# An antibody Fv against a DUF4105 domain-containing protein

The target is a DUF4105 domain-containing protein from Chloroflexota, possibly a single domain of it: MMSDIDKADIIAGRLRQEPYRLLNNDCITKSVRLKRECRALGIPVKVVVCIGLARARWFGRWLTIPVIHGWGEVGGHRIETSRPLGSSGIWGIVPVDIRPVISIRF

The starting antibody Fv is: VH: EVKLEESGGGLVQPGGSMKLSCVASGFTYSDYGVNWVRQSPEKGLEWVAEIDIDPTLDVTYYAESVKGRFTISSDKSKRSVYLQMNNLRAEDTGIYFCSLDIGPSTYWGQGTLVTVSS VL: QAVVTQESALTTSPGETVTLTCRSSTGAIGEGHVVNWVQEKPDHLFTGLIGGTSNRVPGVPARFSGSLIGDKAALTITGAQTDDEAIYFCALLLPSGWVFGGGTKLTVL

Structure prediction before any mutation:
């Protein structure tokens, strides 16, 4: 019998495989889709959206950049829907160490 | 007992507008979904729009065939959901149902007929 | 452009077990998908049966169950009754929204 977290992670895994599209299929939109699909399974999800600071490696240099990031929470467990930690970005730009400054949950 | 009641259907000319209402009762949850689904002989059941209601933020979704013409909204104090339909076309003709989702449980209303005809 | 396909008609007898299926043109239906089942009786009386692939709506008789079989979703009626004669629709939640199948007309003779 699969747990709620396991079921949610299956859905999130599918979402992570989908190409990123700003405003159409970004980390926030994918997290909202996770909530919608999990609700239909009877699994409560809170979507967390933050404005924060991240480090990114760009052409061999570390930069601190502002980011907007979203993820889902099931029973307090964070579930990433778009950009798993450590994955490559476009042209090798990979934000890491996201430090939230302001966040909302819904 | 969960109950849903649609209203507002009728006859309208192509290019016209109409507003449907769905009143839901018999539950106490503050986090739920409401869908509009229409039925026609040509297309069977067709999903139209969804509003996911949450105390913090409601989220809406639309079928591609109705984007830009239809608007789903809610009045949480009246437990009512509305479908504003603009620029109606003959292919929008059908029986419109509201469907309430409480978790995985779904409940349906009796439907309201919308006829778009010259 | 996703298409959800169901048997157009099935016939069963009282007391028999019958299984209705739901297939997606977009690929296999699995644990990461959401499938709802709804019953239509005359005149346009819709009753939700199963949500979230396998969760029975409160008040729905225990003879109705939802599951995954191979690449499809399935609705099984264990011990069909004459008043189960109806049209049964599945709906699959896809990125484009909910997509309904064409419905299965179940006849109980």
């Amino acid at each position: 019998m699969m747990s709620d977290i396991d079921k949610a992670d299956i859905i999130a895994g599918r979402l992570r495989q989908e190409p990123y599209r700003l405003l159409n299929n970004d980390c926030i939109t994918k997290s909202v889709r996770l909530k919608r699909e999990c609700r239909a399974l009877g699994i409560p999800v809170k979507v967390v959206v933050c404005i924060g600071l991240a480090r990114a490696r760009w052409f061999g240099r570390w930069l601190t950049i502002p980011v907007i990031h979203g993820w889902g929470e099931v029973g307090g467990h964070r579930i990433e829907t778009s950009r798993p930690l450590g994955s490559s970005g476009i042209w090798g730009i990979v934000p890491v160490d996201i430090r939230p400054v302001i966040s909302i949950r819904f | 007992e969960v109950k849903l009641e649609e209203s507002g259907g009728g006859l309208v000319q192509p290019g016209g507008s109409m507003k449907l209402s769905c009143v839901a009762s018999g539950f106490t949850y503050s986090d739920y979904g409401v869908n509009w689904v229409r039925q026609s002989p040509e297309k069977g059941l067709e999903w139209v729009a969804e509003i996911d209601i949450d105390p913090t933020l409601d989220v809406t979704y639309y079928a591609e065939s109705v984007k830009g013409r239809f608007t789903i909204s809610s009045d949480k104090s009246k437990r009512s959901v509305y479908l504003q339909m603009n620029n109606l076309r003959a292919e929008d003709t059908g029986i419109y149902f509201c469907s309430l989702d409480i978790g995985p449980s779904t409940y349906w209303g009796q439907g309201t007929l919308v006829t778009v005809s010259s | 452009q996703a298409v959800v396909t169901q048997e157009s008609a099935l016939t069963t007898s009282p007391g028999e077990t019958v299984t209705l299926t739901c297939r997606s043109s977009t690929g296999a239906i699995g644990e990461g998908h959401v499938v709802n089942w709804v019953q239509e009786k005359p005149d346009h009386l819709f009753t939700g049966l199963i949500g979230g692939t396998s969760n029975r709506v409160p008040g729905v008789p225990a003879r109705f169950s939802g599951s995954l079989i191979g690449d499809k979703a399935a609705l099984t009626i264990t011990g069909a009754q004459t008043d189960d004669e109806a049209i049964y629709f599945c709906a699959l939640l896809l990125p484009s929204g909910w997509v309904f199948g064409g419905g299965t007309k179940l006849t109980v003779l």

Numbering runs sequentially along each chain, without an antibody scheme. Antibody residues always carry VH or VL, and residues without a prefix belong to the target. All structures and binding effects here come from computation, and none has been measured.

The site centers on a target helix bearing K35, R36 and R39, which form salt bridges with acidic residues of VH CDR-H2. The same loop reaches F106 on a nearby strand. CDR-H3 lies at the helix's end, by L41 and G42, while VL covers E37 and A40 and extends to M2 and R14. Each variant is built on, and compared with, the best design so far, called the reference.

## CDR-H3 and the end of the helix

The first variant is VH G103→R, at a glycine that grazes R39, A40 and G42. Computed binding goes down. The arginine makes only a faint contact with G42, and a long, positive side chain is probably a poor neighbor for R39.

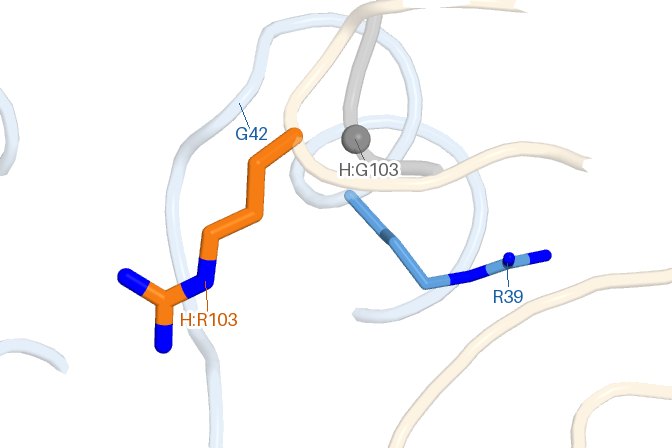
VH G103→R near R39 and G42, with the old side chain in gray, the new one in orange and target residues in blue. Only one of the repeated predictions is pictured each time, with dashes for its possible hydrogen bonds; the description keeps to bonds found in a majority of the models.

Next door, VH P104→A replaces a proline resting against L41 and G42. The change is predicted to be tolerated, with no clear gain, so the reference stays. Alanine keeps the L41 contact and loses G42, suggesting that the proline ring is not essential.

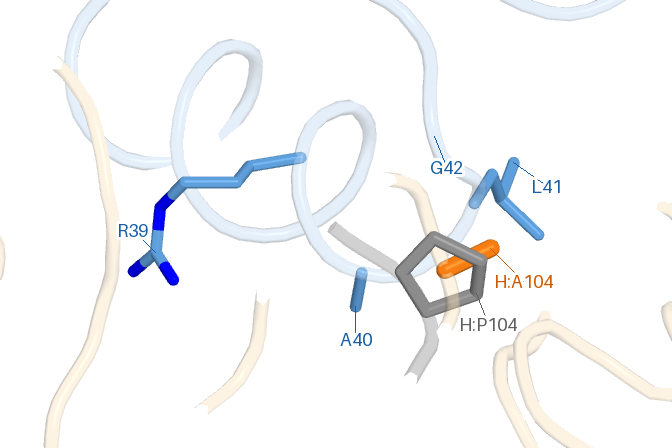
VH P104→A beside R39, A40, L41 and G42.

VH P104→N revisits that proline, together with VL G32→F in CDR-L1, where the glycine backbone hydrogen-bonds to R14. The pair is computed to be unfavorable. Asparagine only brushes L41 and G42, while phenylalanine trades the R14 bond for packing on I10. Either the polar residue by L41 or the bulky ring could be responsible.

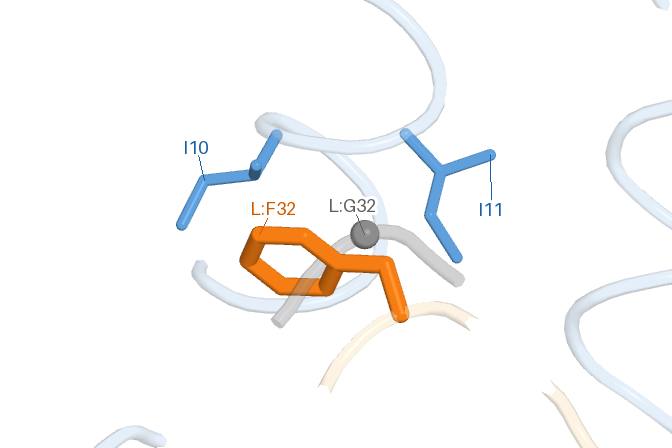
VL G32→F beside I10 and I11.

## The flanks at F106 and A40

VH Y29→E alters a CDR-H1 residue with no lasting target contact, and VH T56→V alters one that lies against F106. Computed binding goes up, and this variant becomes the reference. Valine stays on F106, and the glutamate makes no steady contact. VH D31 gains a salt bridge to K35, while VH P104 loses L41 and VL L93 loses R36.

Valine resembles threonine with a methyl in place of the hydroxyl, which may suit an aromatic neighbor. Glutamate may complement the basic site from a distance. Neither change is tested alone, so the credit cannot be assigned.

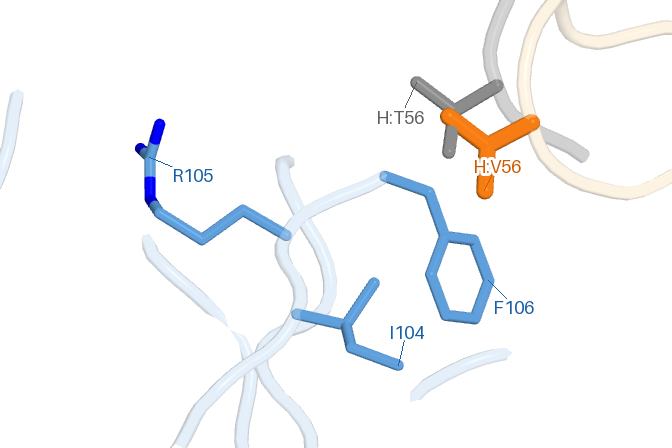
VH T56→V beside I104, R105 and F106.

VL G51→D puts an acid at a framework position that lightly touches A40. It is predicted to be damaging. The aspartate gets no closer contact with A40, and although VH D101 gains a salt bridge to R39, the backbone of VH Y32 loses its hydrogen bond to that arginine. A charge with no partner beside a nonpolar residue is a plausible cost.

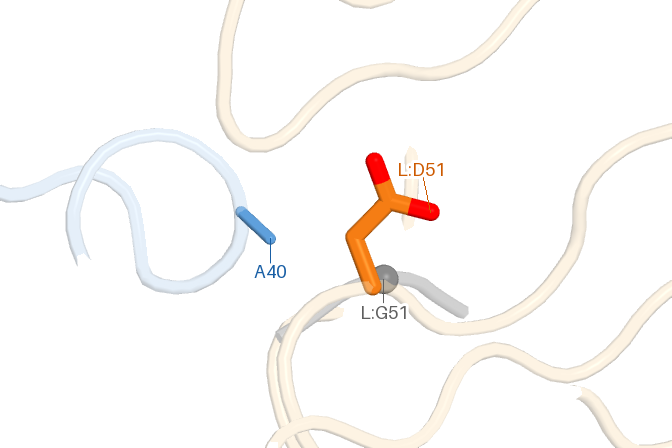
VL G51→D next to A40.

The next variant combines VH Y32→F, at the residue whose backbone bonds to R39, with VH P104→R, at the proline now resting on G42. Computed binding goes down sharply. The arginine forms a salt bridge with D4 and a hydrogen bond to the L41 backbone, but the phenylalanine merely skims R39, and VL V34 loses E37. The new polar contacts evidently do not guarantee a better interface, though the loss cannot be traced to one change.

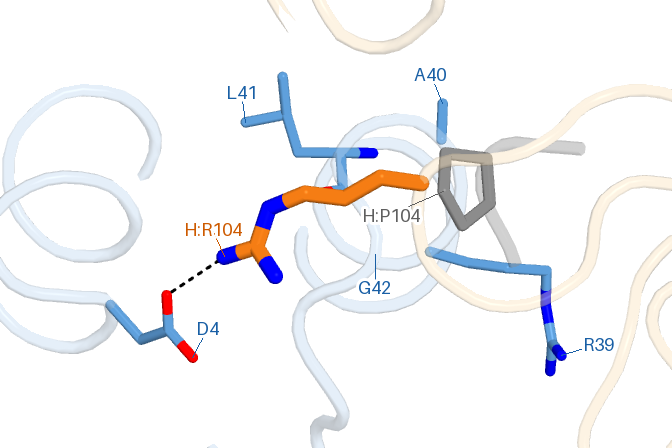
VH P104→R with D4, R39, A40, L41 and G42.

Two valines are enlarged together: VH V56→F, which sits on F106, and VL V34→L, which sits on E37, A40 and L41. The result is computed to be strongly unfavorable. Both keep their partners, and the phenylalanine adds I104. However, the backbone hydrogen bond between VL G52 and A40 disappears, as do the contacts of VH D31 with K35 and VH P104 with G42. The added bulk may hold the surfaces apart.

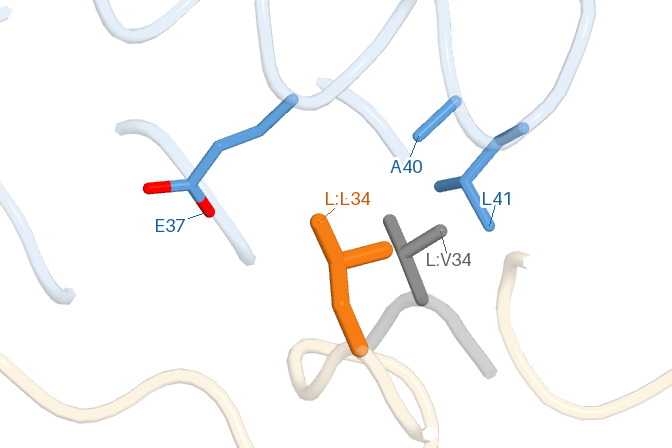
VL V34→L against E37, A40 and L41.

## The N-terminal helix and the region of R39 and A40

VL G32→V returns to the glycine whose backbone bonds to R14, this time as a single change. It is predicted to be advantageous and is carried forward in the new reference. Valine gives up the R14 bond and packs against K7 and I10, probably covering nonpolar surface that glycine cannot reach.

The heavy chain shifts its contacts too. VH D52 now packs on R36, VH D54 on V32, and VH D31 on K35 in place of their salt bridge. The VH Y32 bond to R39 and the VH L57 contact with F106 are lost.

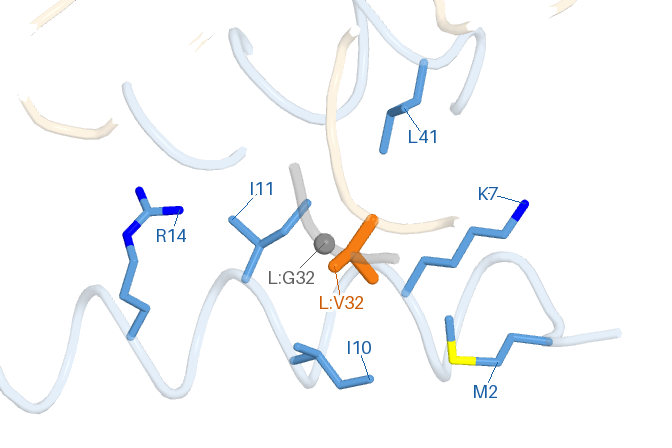
VL G32→V among M2, K7, I10, I11, R14 and L41.

In CDR-H1, VH D31→E lengthens an acid that leans on K35 and pairs with R39, while VH G33→W replaces a glycine at the edge of R39. Computed binding goes down steeply. The glutamate pairs with K35 instead of R39, and the tryptophan packs on R36 and A40. Meanwhile, VH D54 loses its packing on V32 and K35, and VH P55 leaves F106. The large ring may displace CDR-H2, though the longer acid could contribute.

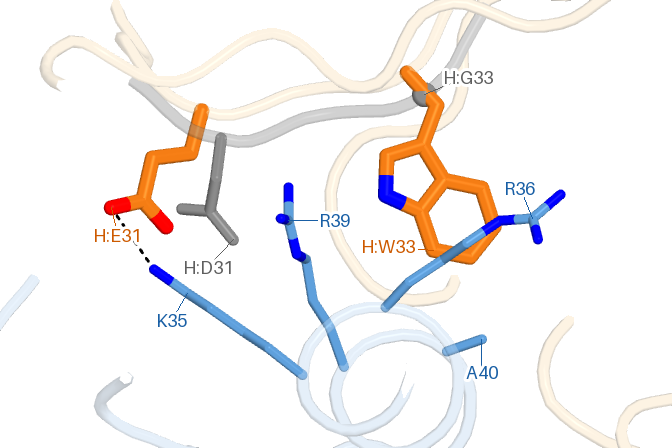
VH D31→E and VH G33→W with K35, R36, R39 and A40.

VL G52→K changes the CDR-L2 glycine that shares a backbone hydrogen bond with A40. This is predicted to be severely damaging. No reliable bound arrangement emerges, so new contacts cannot be described. Such a close backbone approach may leave little room for lysine, and the added positive charge may also be unwelcome.

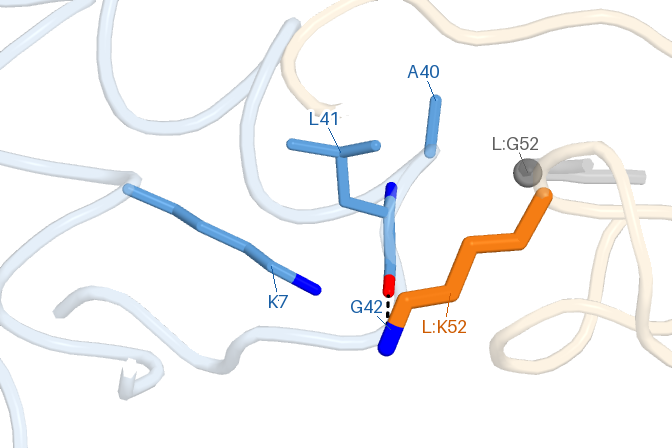
VL G52→K near K7, A40, L41 and G42.

VL V32→A trims the valine lying against K7 and I10. The change is computed to be unfavorable. Alanine still touches both and even restores the backbone bond to R14, but VH D31 and VH D54 lose the packing they gained alongside the valine. Filling this space seems to matter more than the R14 bond.

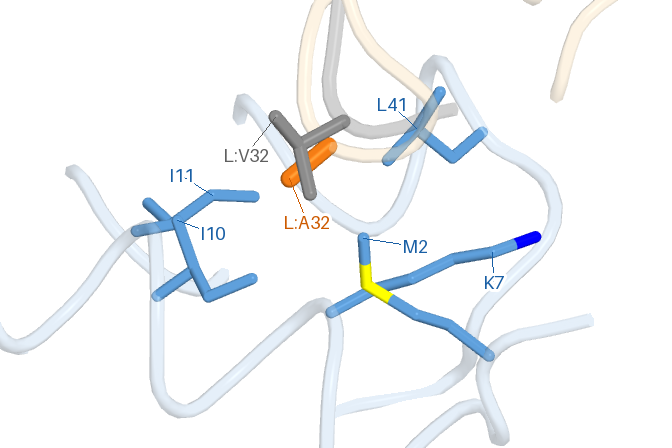
VL V32→A among M2, K7, I10, I11 and L41.

## Around K35, R36 and R39

VH D101→G removes an acid that lightly touches R39, and VL L93→F enlarges a CDR-L3 leucine packed on R36. Computed binding goes down a long way. The glycine has no steady contact, while the phenylalanine spreads over R36, E37 and A40. The antibody shifts on the target, and VH D31 and VH D54 lose their packing around K35. The ring may act as a wedge, or the lost acid may matter more than its faint contact suggests.

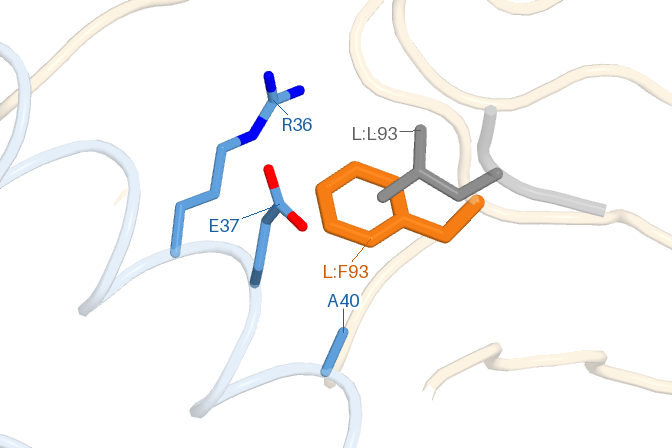
VL L93→F against R36, E37 and A40.

VL L93→F appears again, replacing the leucine on R36, now with VH Y32→P at a tyrosine just within reach of R39. This pair is predicted to be highly damaging. Phenylalanine packs on R36 and E37, and proline stays marginal to R39. VH E50 gains a salt bridge to R39, but VH D31 loses both K35 and R39. The two variants cast suspicion on the phenylalanine without isolating it, and proline could distort CDR-H1 by itself.

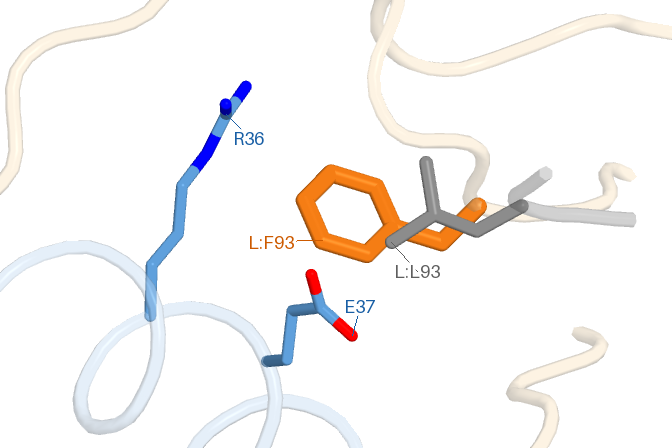
VL L93→F beside R36 and E37.

VH G33→E and VH G103→D add acids at two glycines that skim R39, the second also touching A40. The combination is computed to be very unfavorable. Both acids form salt bridges with R39, yet VH D31 and VH D54 again lose their packing around K35. Since VH D31 and VH D52 already pair with R39 in the reference, extra acids may simply crowd it. At VH position 103, neither charge tried is part of an improvement, which hints at a shortage of space.

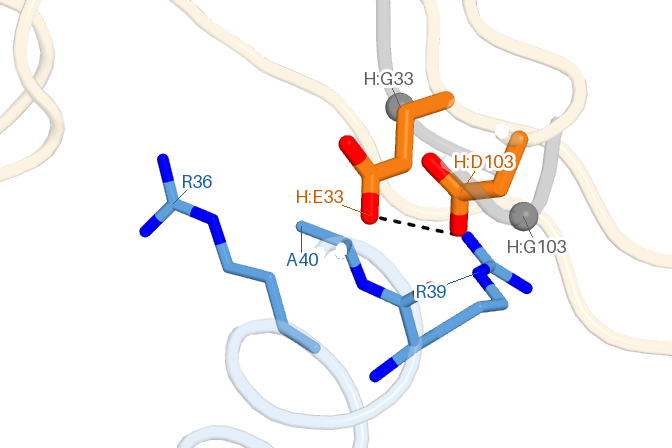
VH G33→E and VH G103→D around R36, R39 and A40.

Another variant removes two acids. VH D54→S replaces one that packs on V32 and K35 and pairs with K35. VL E31→M replaces one that packs on M2 and K7, pairs with K7 and hydrogen-bonds to the M2 backbone. Computed binding goes down. Serine only grazes K35 and F106, and methionine keeps just the packing on M2. VH D31 switches its salt bridge from R39 to K35, which apparently does not make up for the lost pairings.

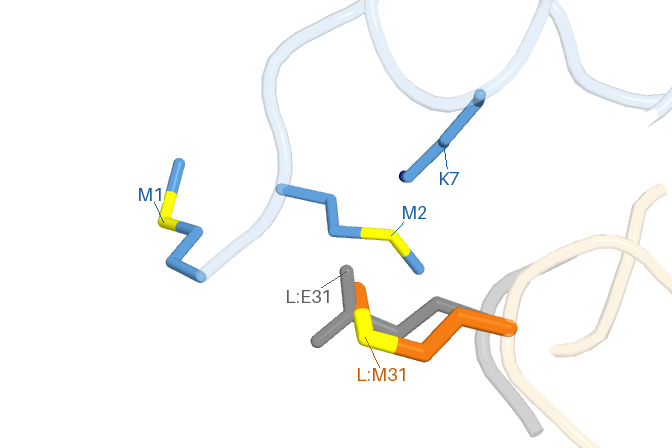
VL E31→M near M1, M2 and K7.

VH D31→S and VH D52→G replace two salt-bridge partners of R39, which also pack on K35 and R36, respectively. The effect is predicted to be very damaging. Both new residues have only slight contact with R39, and the packing of VH D54 and VH P55 weakens as well. These aspartates likely anchor the loops on the basic helix, although their separate contributions are unknown.

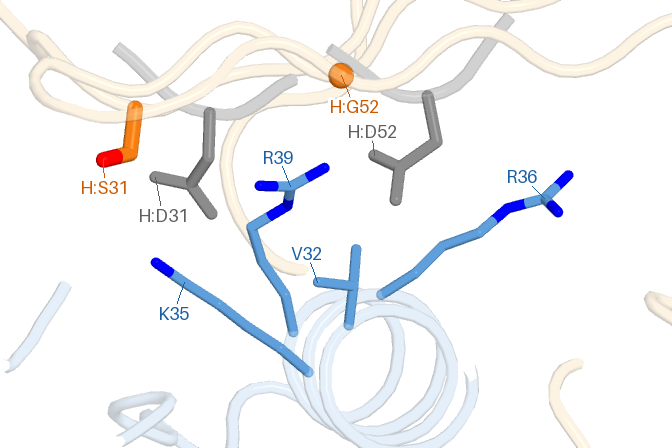
VH D31→S and VH D52→G with V32, K35, R36 and R39.

VL L93→V shortens the leucine that rests on R36. It is predicted to be tolerated, ranking about level with the reference, which is kept. Valine makes no steady target contact, while VL P95 picks up R14 and E37, and VH L57 picks up V32. The leucine's contact appears dispensable, perhaps because these others compensate.

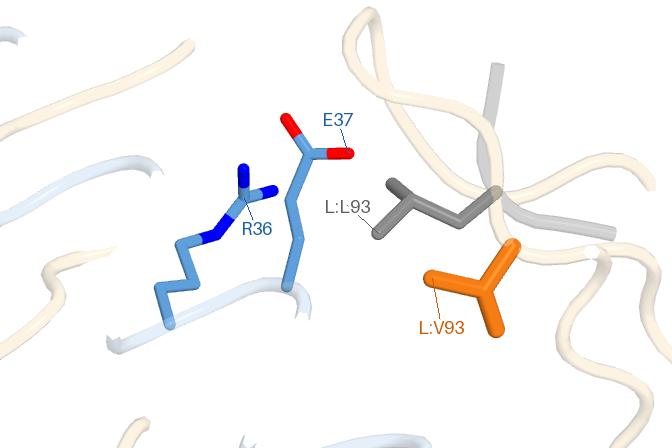
VL L93→V near R36 and E37.

## What this target wants from a binder

The best design carries VH Y29→E, VH T56→V and VL G32→V: VH: EVKLEESGGGLVQPGGSMKLSCVASGFTESDYGVNWVRQSPEKGLEWVAEIDIDPVLDVTYYAESVKGRFTISSDKSKRSVYLQMNNLRAEDTGIYFCSLDIGPSTYWGQGTLVTVSS VL: QAVVTQESALTTSPGETVTLTCRSSTGAIGEVHVVNWVQEKPDHLFTGLIGGTSNRVPGVPARFSGSLIGDKAALTITGAQTDDEAIYFCALLLPSGWVFGGGTKLTVL

Its computed binding is far better than that of the starting Fv, and its predicted interface is of moderate confidence.

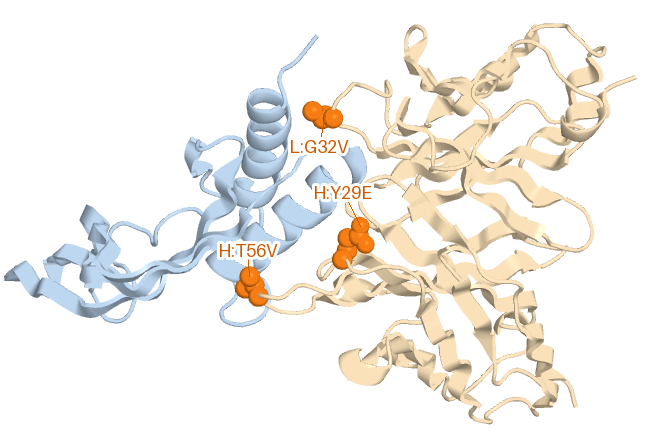
The final complex, with the target in pale blue, the antibody in pale orange and the changed side chains as orange spheres.

The predictions favor a set of well-placed acids facing the basic helix: VH D31 and VH D52 on R39, VH E50 on R36, and VH D54 on K35. VL E31 plays a similar role at K7. Variants that remove several of these acids fare worse, but so does one that crowds more around R39.

On either side, they favor compact nonpolar residues. VL V32 on K7 and I10 has the clearest support, beating both glycine and alanine. VH V56 lies against V32, V47 and F106, although its benefit is inseparable from that of VH E29. VL V34 covers A40 and L41, next to the backbone bond from VL G52. There is some freedom at VH P104 and VL L93, which accept alanine and valine.

The predictions argue against charged replacements for VH G103, VL G51 and VL G52. They also discourage larger residues at VH positions 33 and 56 and VL positions 34 and 93, though that evidence comes only from paired changes. Throughout, a new contact counts for little if the existing fit along the helix is lost.